# Fitting a minibinder to a bacterial SnoaL-like protein

The surface this binder covers, on a bacterial SnoaL-like domain-containing protein, combines an exposed β-strand edge with a patch of aromatic and aliphatic side chains. Helices and loops carrying several acidic residues form its rim.

Target sequence: MAQIIKNVVVNPPINSTNETALKNIDTIIEFFSLYLKDKEKFYSLWVENEPAVITPFVADDVAVCRQVELAGWDAVKTFWDPIFDWKGKFDWTIDEIIPGEDPNVIITKARSDIDADTTETFGNVHLKYNGKYLQVFKFENGKVKSFEEYYDTNFLNKQFSK

Starting binder, 83 residues: QTFRLKPFDANDKDDTGFRRFIRQAREILEAGEKGEMPRFFLMILLQLLKRMLKEVIEAGDESRARELRKAIARAEAVIARQQ

The binder's first strand pairs with the target's backbone at Gln67, Glu69 and Ala71. Its second helix and the preceding loop lie across target Pro56, Val68, Leu70, Phe79, Phe122 and Phe160, reaching as far as Asp74 and Asp81.

All structures and binding effects here are computed, not measured. Mutations are always in the binder, and each variant is built from and compared with the best design so far, the incumbent.

## Variant 1

Once Phe40→Ile + Ile44→Trp is made, the predicted interaction stays about as strong as the starting design's. Binder Ile40 keeps target Phe122 but gives up Phe160, while Trp44 meets the same target rings as isoleucine, Phe79 and Phe122. Binder Arg39 loses its hydrogen bonds, perhaps offset by new packing from neighbouring Phe41 and Met43. Neither mutation is kept.

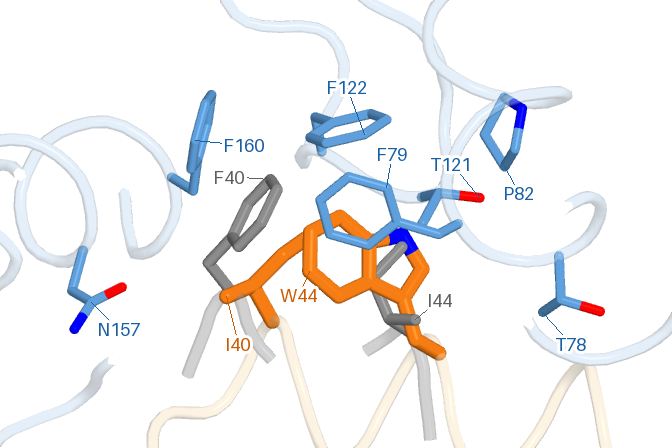
Phe40→Ile + Ile44→Trp, with old side chains gray, new ones orange, and target residues including Phe79, Phe122 and Phe160 blue. Each close-up shows one of several predicted models, with close polar atoms joined by dashes; some don't hold up in repeat predictions, and the text doesn't count them.

## Variant 2

Relative to the incumbent, Arg4→Pro + Glu36→Gly greatly weakens the predicted association, and no reliable pose emerges. The mutations remove the side chains that made salt bridges to target Glu69 and Arg66. Proline also lacks an amide hydrogen and suits strands poorly, so it may disrupt the pairing, though either change could be responsible.

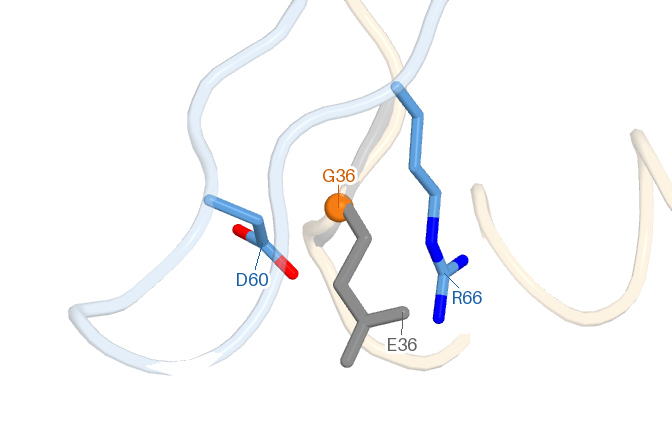
Glu36→Gly near target Asp60 and Arg66, with the variant laid onto the earlier design's pose.

## Variant 3

After Arg39→Gln + Ile44→Thr, the binder is expected to roughly match the incumbent in affinity. Binder Gln39 retains the backbone hydrogen bond to target Asn157, which needs no particular side chain. The smaller Thr44 stays on target Phe79 and trades Phe122 for Thr78. Both positions seem tolerant in this setting, and the starting design remains the incumbent.

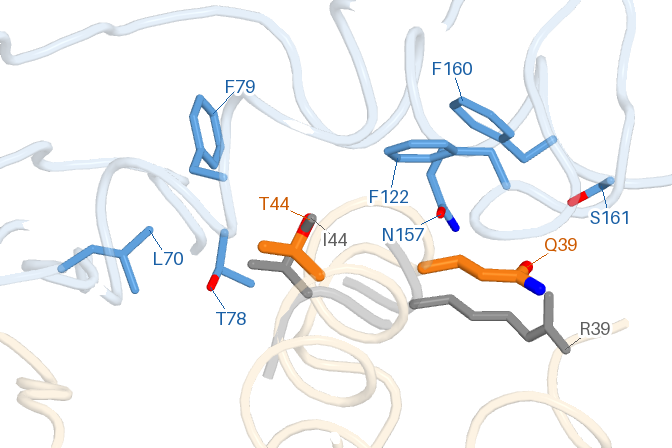
Arg39→Gln + Ile44→Thr among target Thr78, Phe79, Phe122 and Asn157.

## Variant 4

The effect of Phe3→Leu + Arg39→Met on modelled binding is neutral. Binder Leu3 loses the ring's packing against target Arg66, Gln67 and Val68, but the strand pairing survives. Binder Met39 rests on target Phe160 and binder Gln1 finds target Val64, which may compensate. The pair is not carried forward.

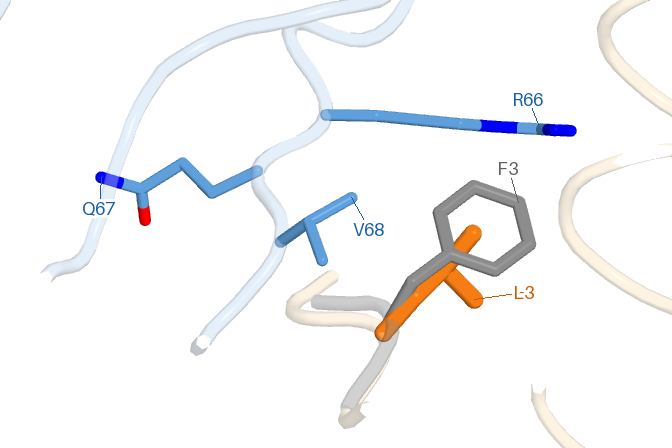
Phe3→Leu beside target Arg66, Gln67 and Val68.

## Variant 5

Predicted binding with Phe3→Tyr + Phe40→Met improves greatly, and this becomes the incumbent. Binder Tyr3 keeps the strand pairing and its contact with target Val68, and now reaches Phe57. Binder Met40 covers target Phe122 and Phe160 as before, with a more flexible side chain.

The neighbours adjust too. Binder Phe41 leaves target Leu70 and gains Phe57, while binder Arg39 shifts its hydrogen bonding to the backbone of target Glu120. Aromatic rings gathering around target Phe57 could explain the gain, but neither mutation is tested alone.

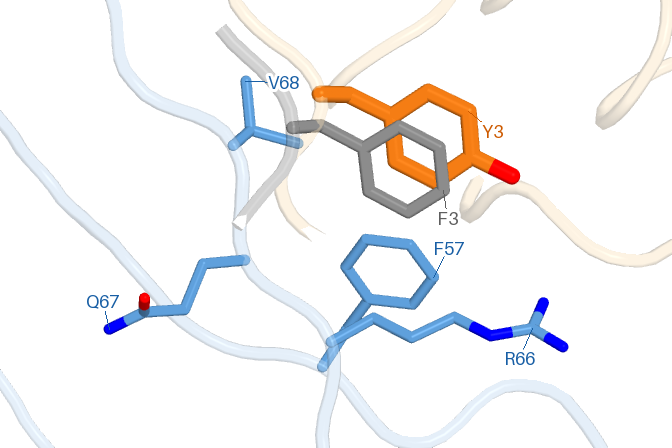
Phe3→Tyr with target Phe57, Arg66, Gln67 and Val68.

## Variant 6

Once Tyr3→His + Gln47→His is made, the modelled interaction is badly undermined. Binder His3 hydrogen-bonds to target Arg66 but no longer touches Phe57. Binder His47 packs against target Pro82 and Thr121, where glutamine only grazed Thr78. The new contacts do not rescue the variant, possibly because a smaller, more polar ring at position 3 cannot replace tyrosine's packing.

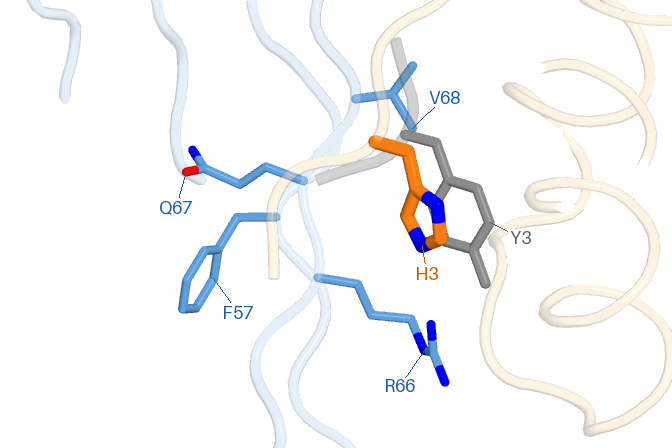
Tyr3→His with target Phe57, Arg66 and Val68.

## Variant 7

Relative to the incumbent, Met37→Leu + Arg39→His sharply weakens the computed association. Binder Leu37 still sits against target Phe57. Binder His39 lies on target Phe160 and Ser161 but lacks arginine's hydrogen bond to the Glu120 backbone, and binder Met43 also leaves that glutamate. Losing a long, positive side chain near an acidic loop may matter, although these modest changes hardly explain so large a drop.

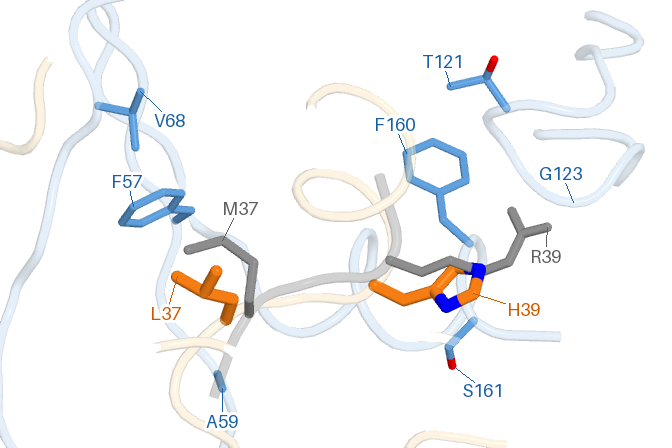
Met37→Leu + Arg39→His among target Phe57, Phe160 and Ser161.

## Variant 8

After Thr16→Arg + Phe41→His, the binder shows a loss in predicted affinity. Position 16, in its first helix, has no lasting contact with the target before or after, which points toward position 41. There histidine hydrogen-bonds to target Thr55 and the backbones of Pro56 and Arg66, but loses Phe57. These bonds probably fail to repay the cost of burying a polar ring in a greasy site.

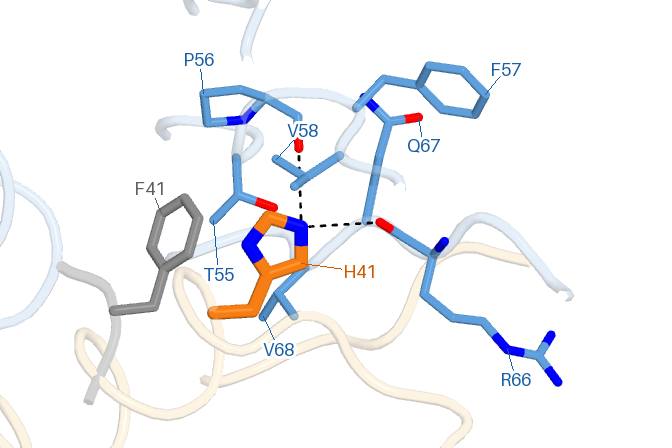
Phe41→His with target Thr55, Pro56, Phe57, Arg66 and Val68.

## Variant 9

The effect of Lys6→Thr + Met43→Leu on predicted binding is strongly detrimental. Binder Thr6 loses lysine's salt bridge to target Glu50 and only brushes Ala71. Binder Leu43 keeps target Thr121 but not Glu120, whose hydrogen bond with binder Arg39 also goes. Branched leucine may lack the reach to cover this loop, but the pair leaves that possibility tangled with the lost charge.

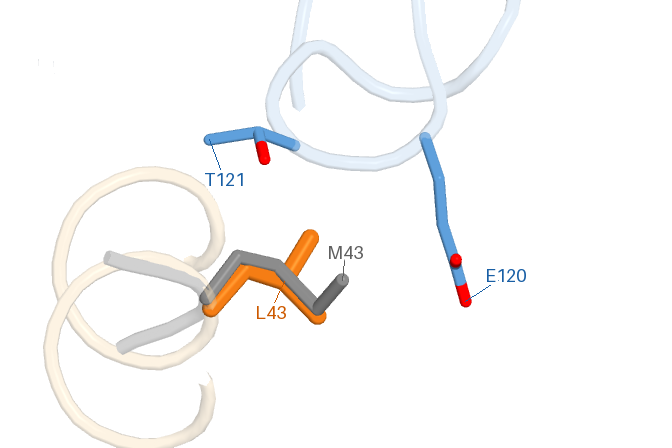
Met43→Leu beside target Glu120 and Thr121.

## Variant 10

Computed binding with Tyr3→Asn + Arg39→Leu worsens severely, and the binder can no longer be placed with confidence. Asparagine has no ring to lay against target Phe57 and Val68, and leucine's side chain cannot donate a hydrogen bond to the target's Glu120 backbone. Without a pose, these are only inferences from what has been removed.

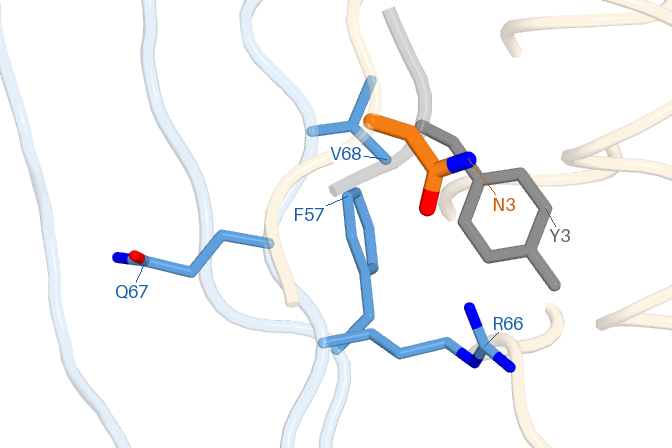
Tyr3→Asn with target Phe57, Gln67 and Val68.

## Variant 11

Once Tyr3→Leu + Arg51→Gln is made, the predicted interaction is far weaker, again without a dependable pose. Neutral glutamine cannot replace arginine's salt bridges to target Asp74 and Asp81. Leucine was tolerated at binder position 3 in variant 4, but there it replaced a phenylalanine that did not reach target Phe57. Here there may be more to lose at that position.

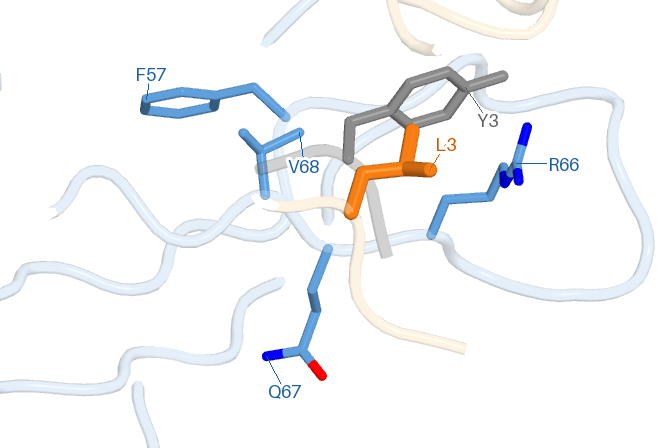
Tyr3→Leu with target Phe57, Arg66 and Val68.

## Variant 12

Relative to the incumbent, Glu36→Thr + Arg51→Phe markedly weakens the modelled association. Binder Thr36 exchanges a salt bridge with target Arg66 for packing against Ala59 and Asp60. Binder Phe51 still touches target Asp74, but the salt bridges to Asp74 and Asp81 and the hydrogen bond to Thr78 are gone. Simple packing seems a poor substitute for complementary charge along this rim.

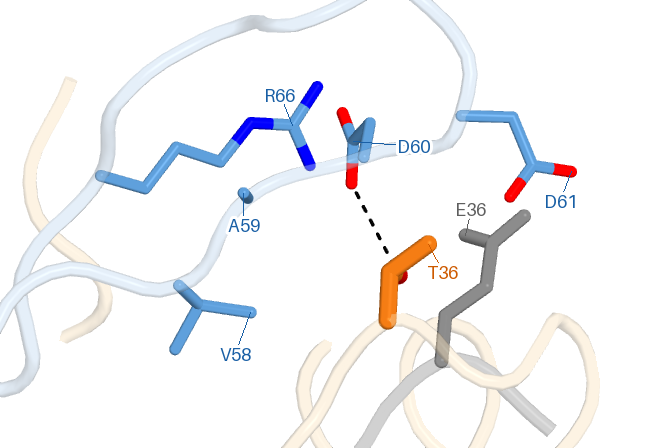
Glu36→Thr among target Ala59, Asp60, Asp61 and Arg66.

## Variant 13

After Arg51→Ala + Met52→Phe, the binder is expected to lose much of its affinity. Binder Ala51 makes no stable contact, and Phe52 merely grazes target Asp74, as methionine did. The added ring therefore offers little in return for the lost salt bridges. Removing binder Arg51 is the likelier cause, consistent with variants 11 and 12, though it always comes with another change.

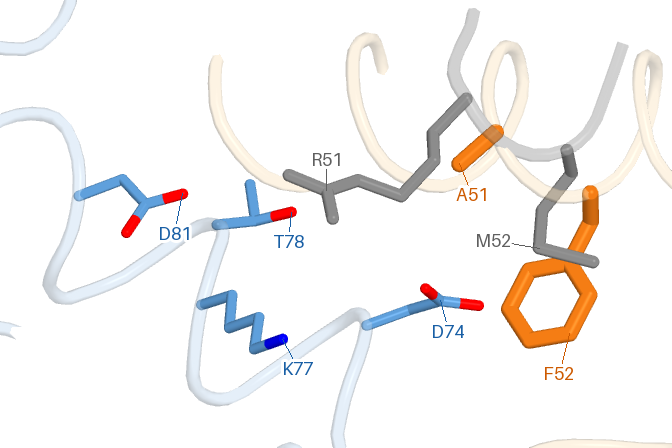
Arg51→Ala + Met52→Phe facing target Asp74, Lys77, Thr78 and Asp81.

## Variant 14

The effect of Phe41→Thr + Ile44→His on computed binding is very damaging, leaving no trustworthy pose. In the incumbent, these two positions cover target Thr55, Phe57, Val68, Leu70 and Phe79, the largely hydrophobic centre of the site. Shrinking one side chain and making both more polar probably leaves that centre poorly packed.

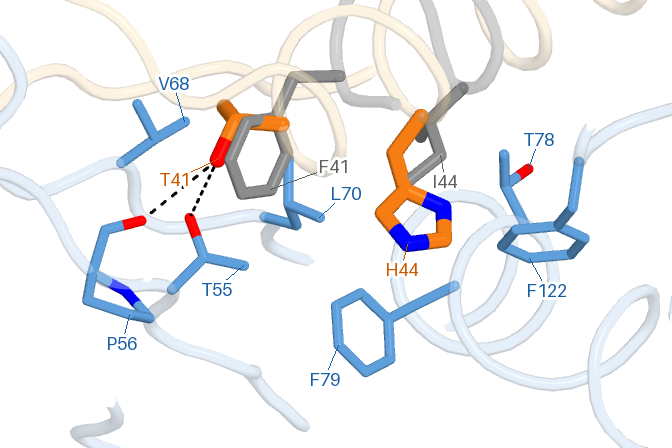
Phe41→Thr + Ile44→His with target Thr55, Val68, Leu70 and Phe79.

## Variant 15

Predicted binding with Met43→Ser + Ile44→Thr worsens drastically, and the binder's placement is uncertain. Serine is probably too short to cover target Glu120 and Thr121, and threonine offers less nonpolar surface to target Leu70 and Phe79. Because binder Thr44 was tolerated in variant 3, suspicion falls more on position 43, although the background has changed since then.

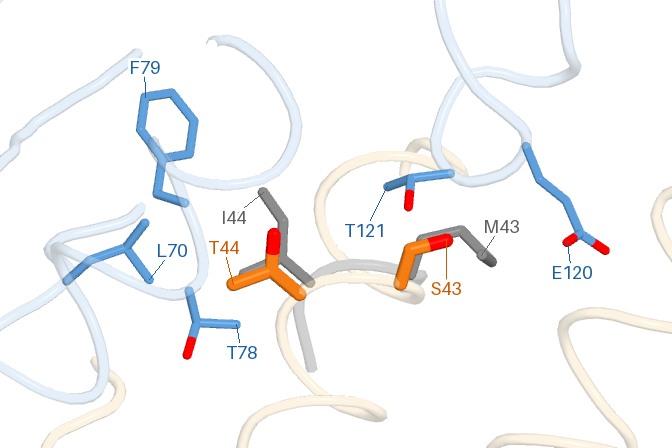
Met43→Ser + Ile44→Thr with target Leu70, Phe79, Glu120 and Thr121.

## Variant 16

Once Met37→Arg + Pro38→Met is made, the computed interaction is heavily undermined. Binder Arg37 leaves target Phe57 for a salt bridge with Asp60 and hydrogen bonds to Asn154 and Asn157. Binder Met38 lies against target Phe57, Tyr151 and Thr153. However, binder Glu36 loses target Arg66, and binder Arg39 loses target Glu120 and Ser161. Proline may have held the loop in a shape that serves these neighbours.

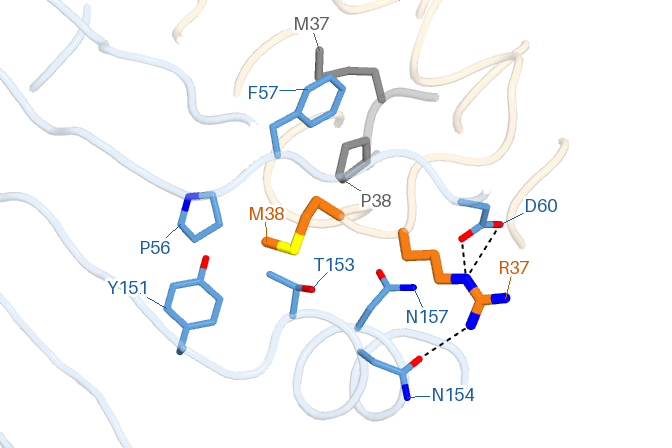
Met37→Arg + Pro38→Met among target Phe57, Asp60, Tyr151, Asn154 and Asn157.

## Variant 17

Relative to the incumbent, Arg39→Tyr + Phe41→Val greatly weakens the predicted association. Binder Tyr39 preserves the contacts with target Glu120 and Ser161 and adds Gly123. Binder Val41 touches only target Val68, falling short of Thr55 and Phe57. The missing ring is the more evident explanation, suggesting that position 41 needs size as well as hydrophobicity, though arginine's charge may also count.

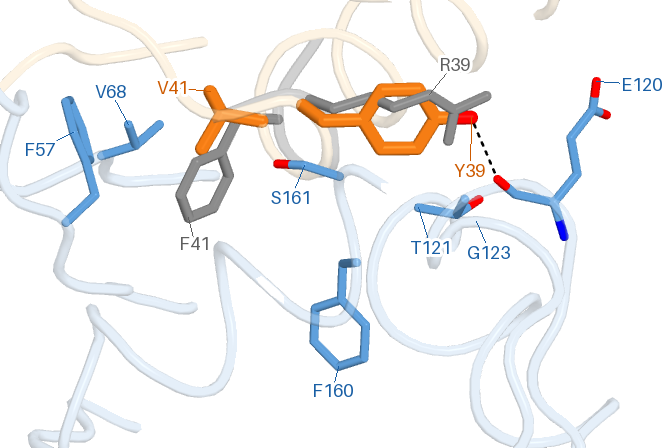
Arg39→Tyr + Phe41→Val with target Phe57, Val68, Glu120 and Ser161.

## Variant 18

After Lys6→Thr + Pro7→Ala, the binder shows a gain in predicted affinity, and both mutations are kept. Binder Ala7 forms a new backbone hydrogen bond with target Ala71 while staying against Asp74. Alanine has the amide hydrogen that proline lacks, so extended strand pairing is a plausible cause. Binder Leu48 and Met52 also settle against target Thr78 and Asp74, respectively, although binder Tyr3 loses target Val68.

Binder Thr6 rests on target Ala71 without the salt bridge to Glu50. That bridge appears dispensable here, which makes Met43→Leu the likelier culprit in variant 9.

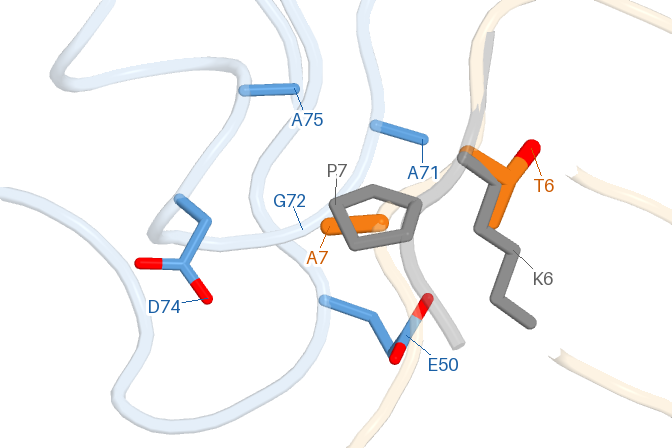
Lys6→Thr + Pro7→Ala beside target Glu50, Ala71, Asp74 and Ala75.

## The final design

Variant 18 is the best overall, carrying Phe3→Tyr + Lys6→Thr + Pro7→Ala + Phe40→Met. It is predicted to bind far better than the starting design, with a confidently modelled interface.

Final sequence: QTYRLTAFDANDKDDTGFRRFIRQAREILEAGEKGEMPRMFLMILLQLLKRMLKEVIEAGDESRARELRKAIARAEAVIARQQ

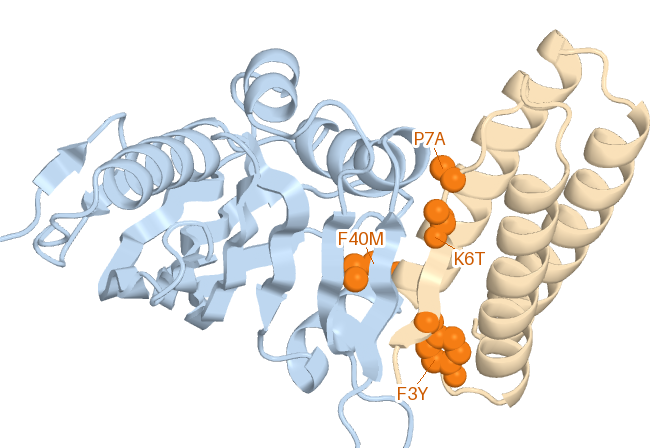
The whole final complex, with the target pale blue, the binder pale orange, and side chains that differ from the start as orange spheres.

## What this target wants

The predictions favor a binder strand paired along target Gln67, Glu69 and Ala71, with a residue such as alanine at binder position 7 to continue the backbone hydrogen bonding. They also favor a hydrophobic cluster around target Phe57, supplied by binder Tyr3, Met37, Pro38 and Phe41, with large aromatic rings at positions 3 and 41.

Along the binder's helix, the preferred design puts Met40 against target Phe122 and Phe160, and the long, unbranched Met43 against target Glu120 and Thr121. Binder Ile44 covers target Leu70 and Phe79, though that position accepted other sizes in the starting background. At the rim, the models favor complementary charges, with binder Glu36 facing target Arg66 and binder Arg51 facing target Asp74 and Asp81.

Since the mutations come in pairs, each preference is an inference. Together, the predictions argue against proline within the pairing strand, small or polar replacements in the aromatic cluster, shortening binder Met43 and neutralizing binder Arg51. They favor preserving the packing on target Phe57 even when a replacement offers new hydrogen bonds.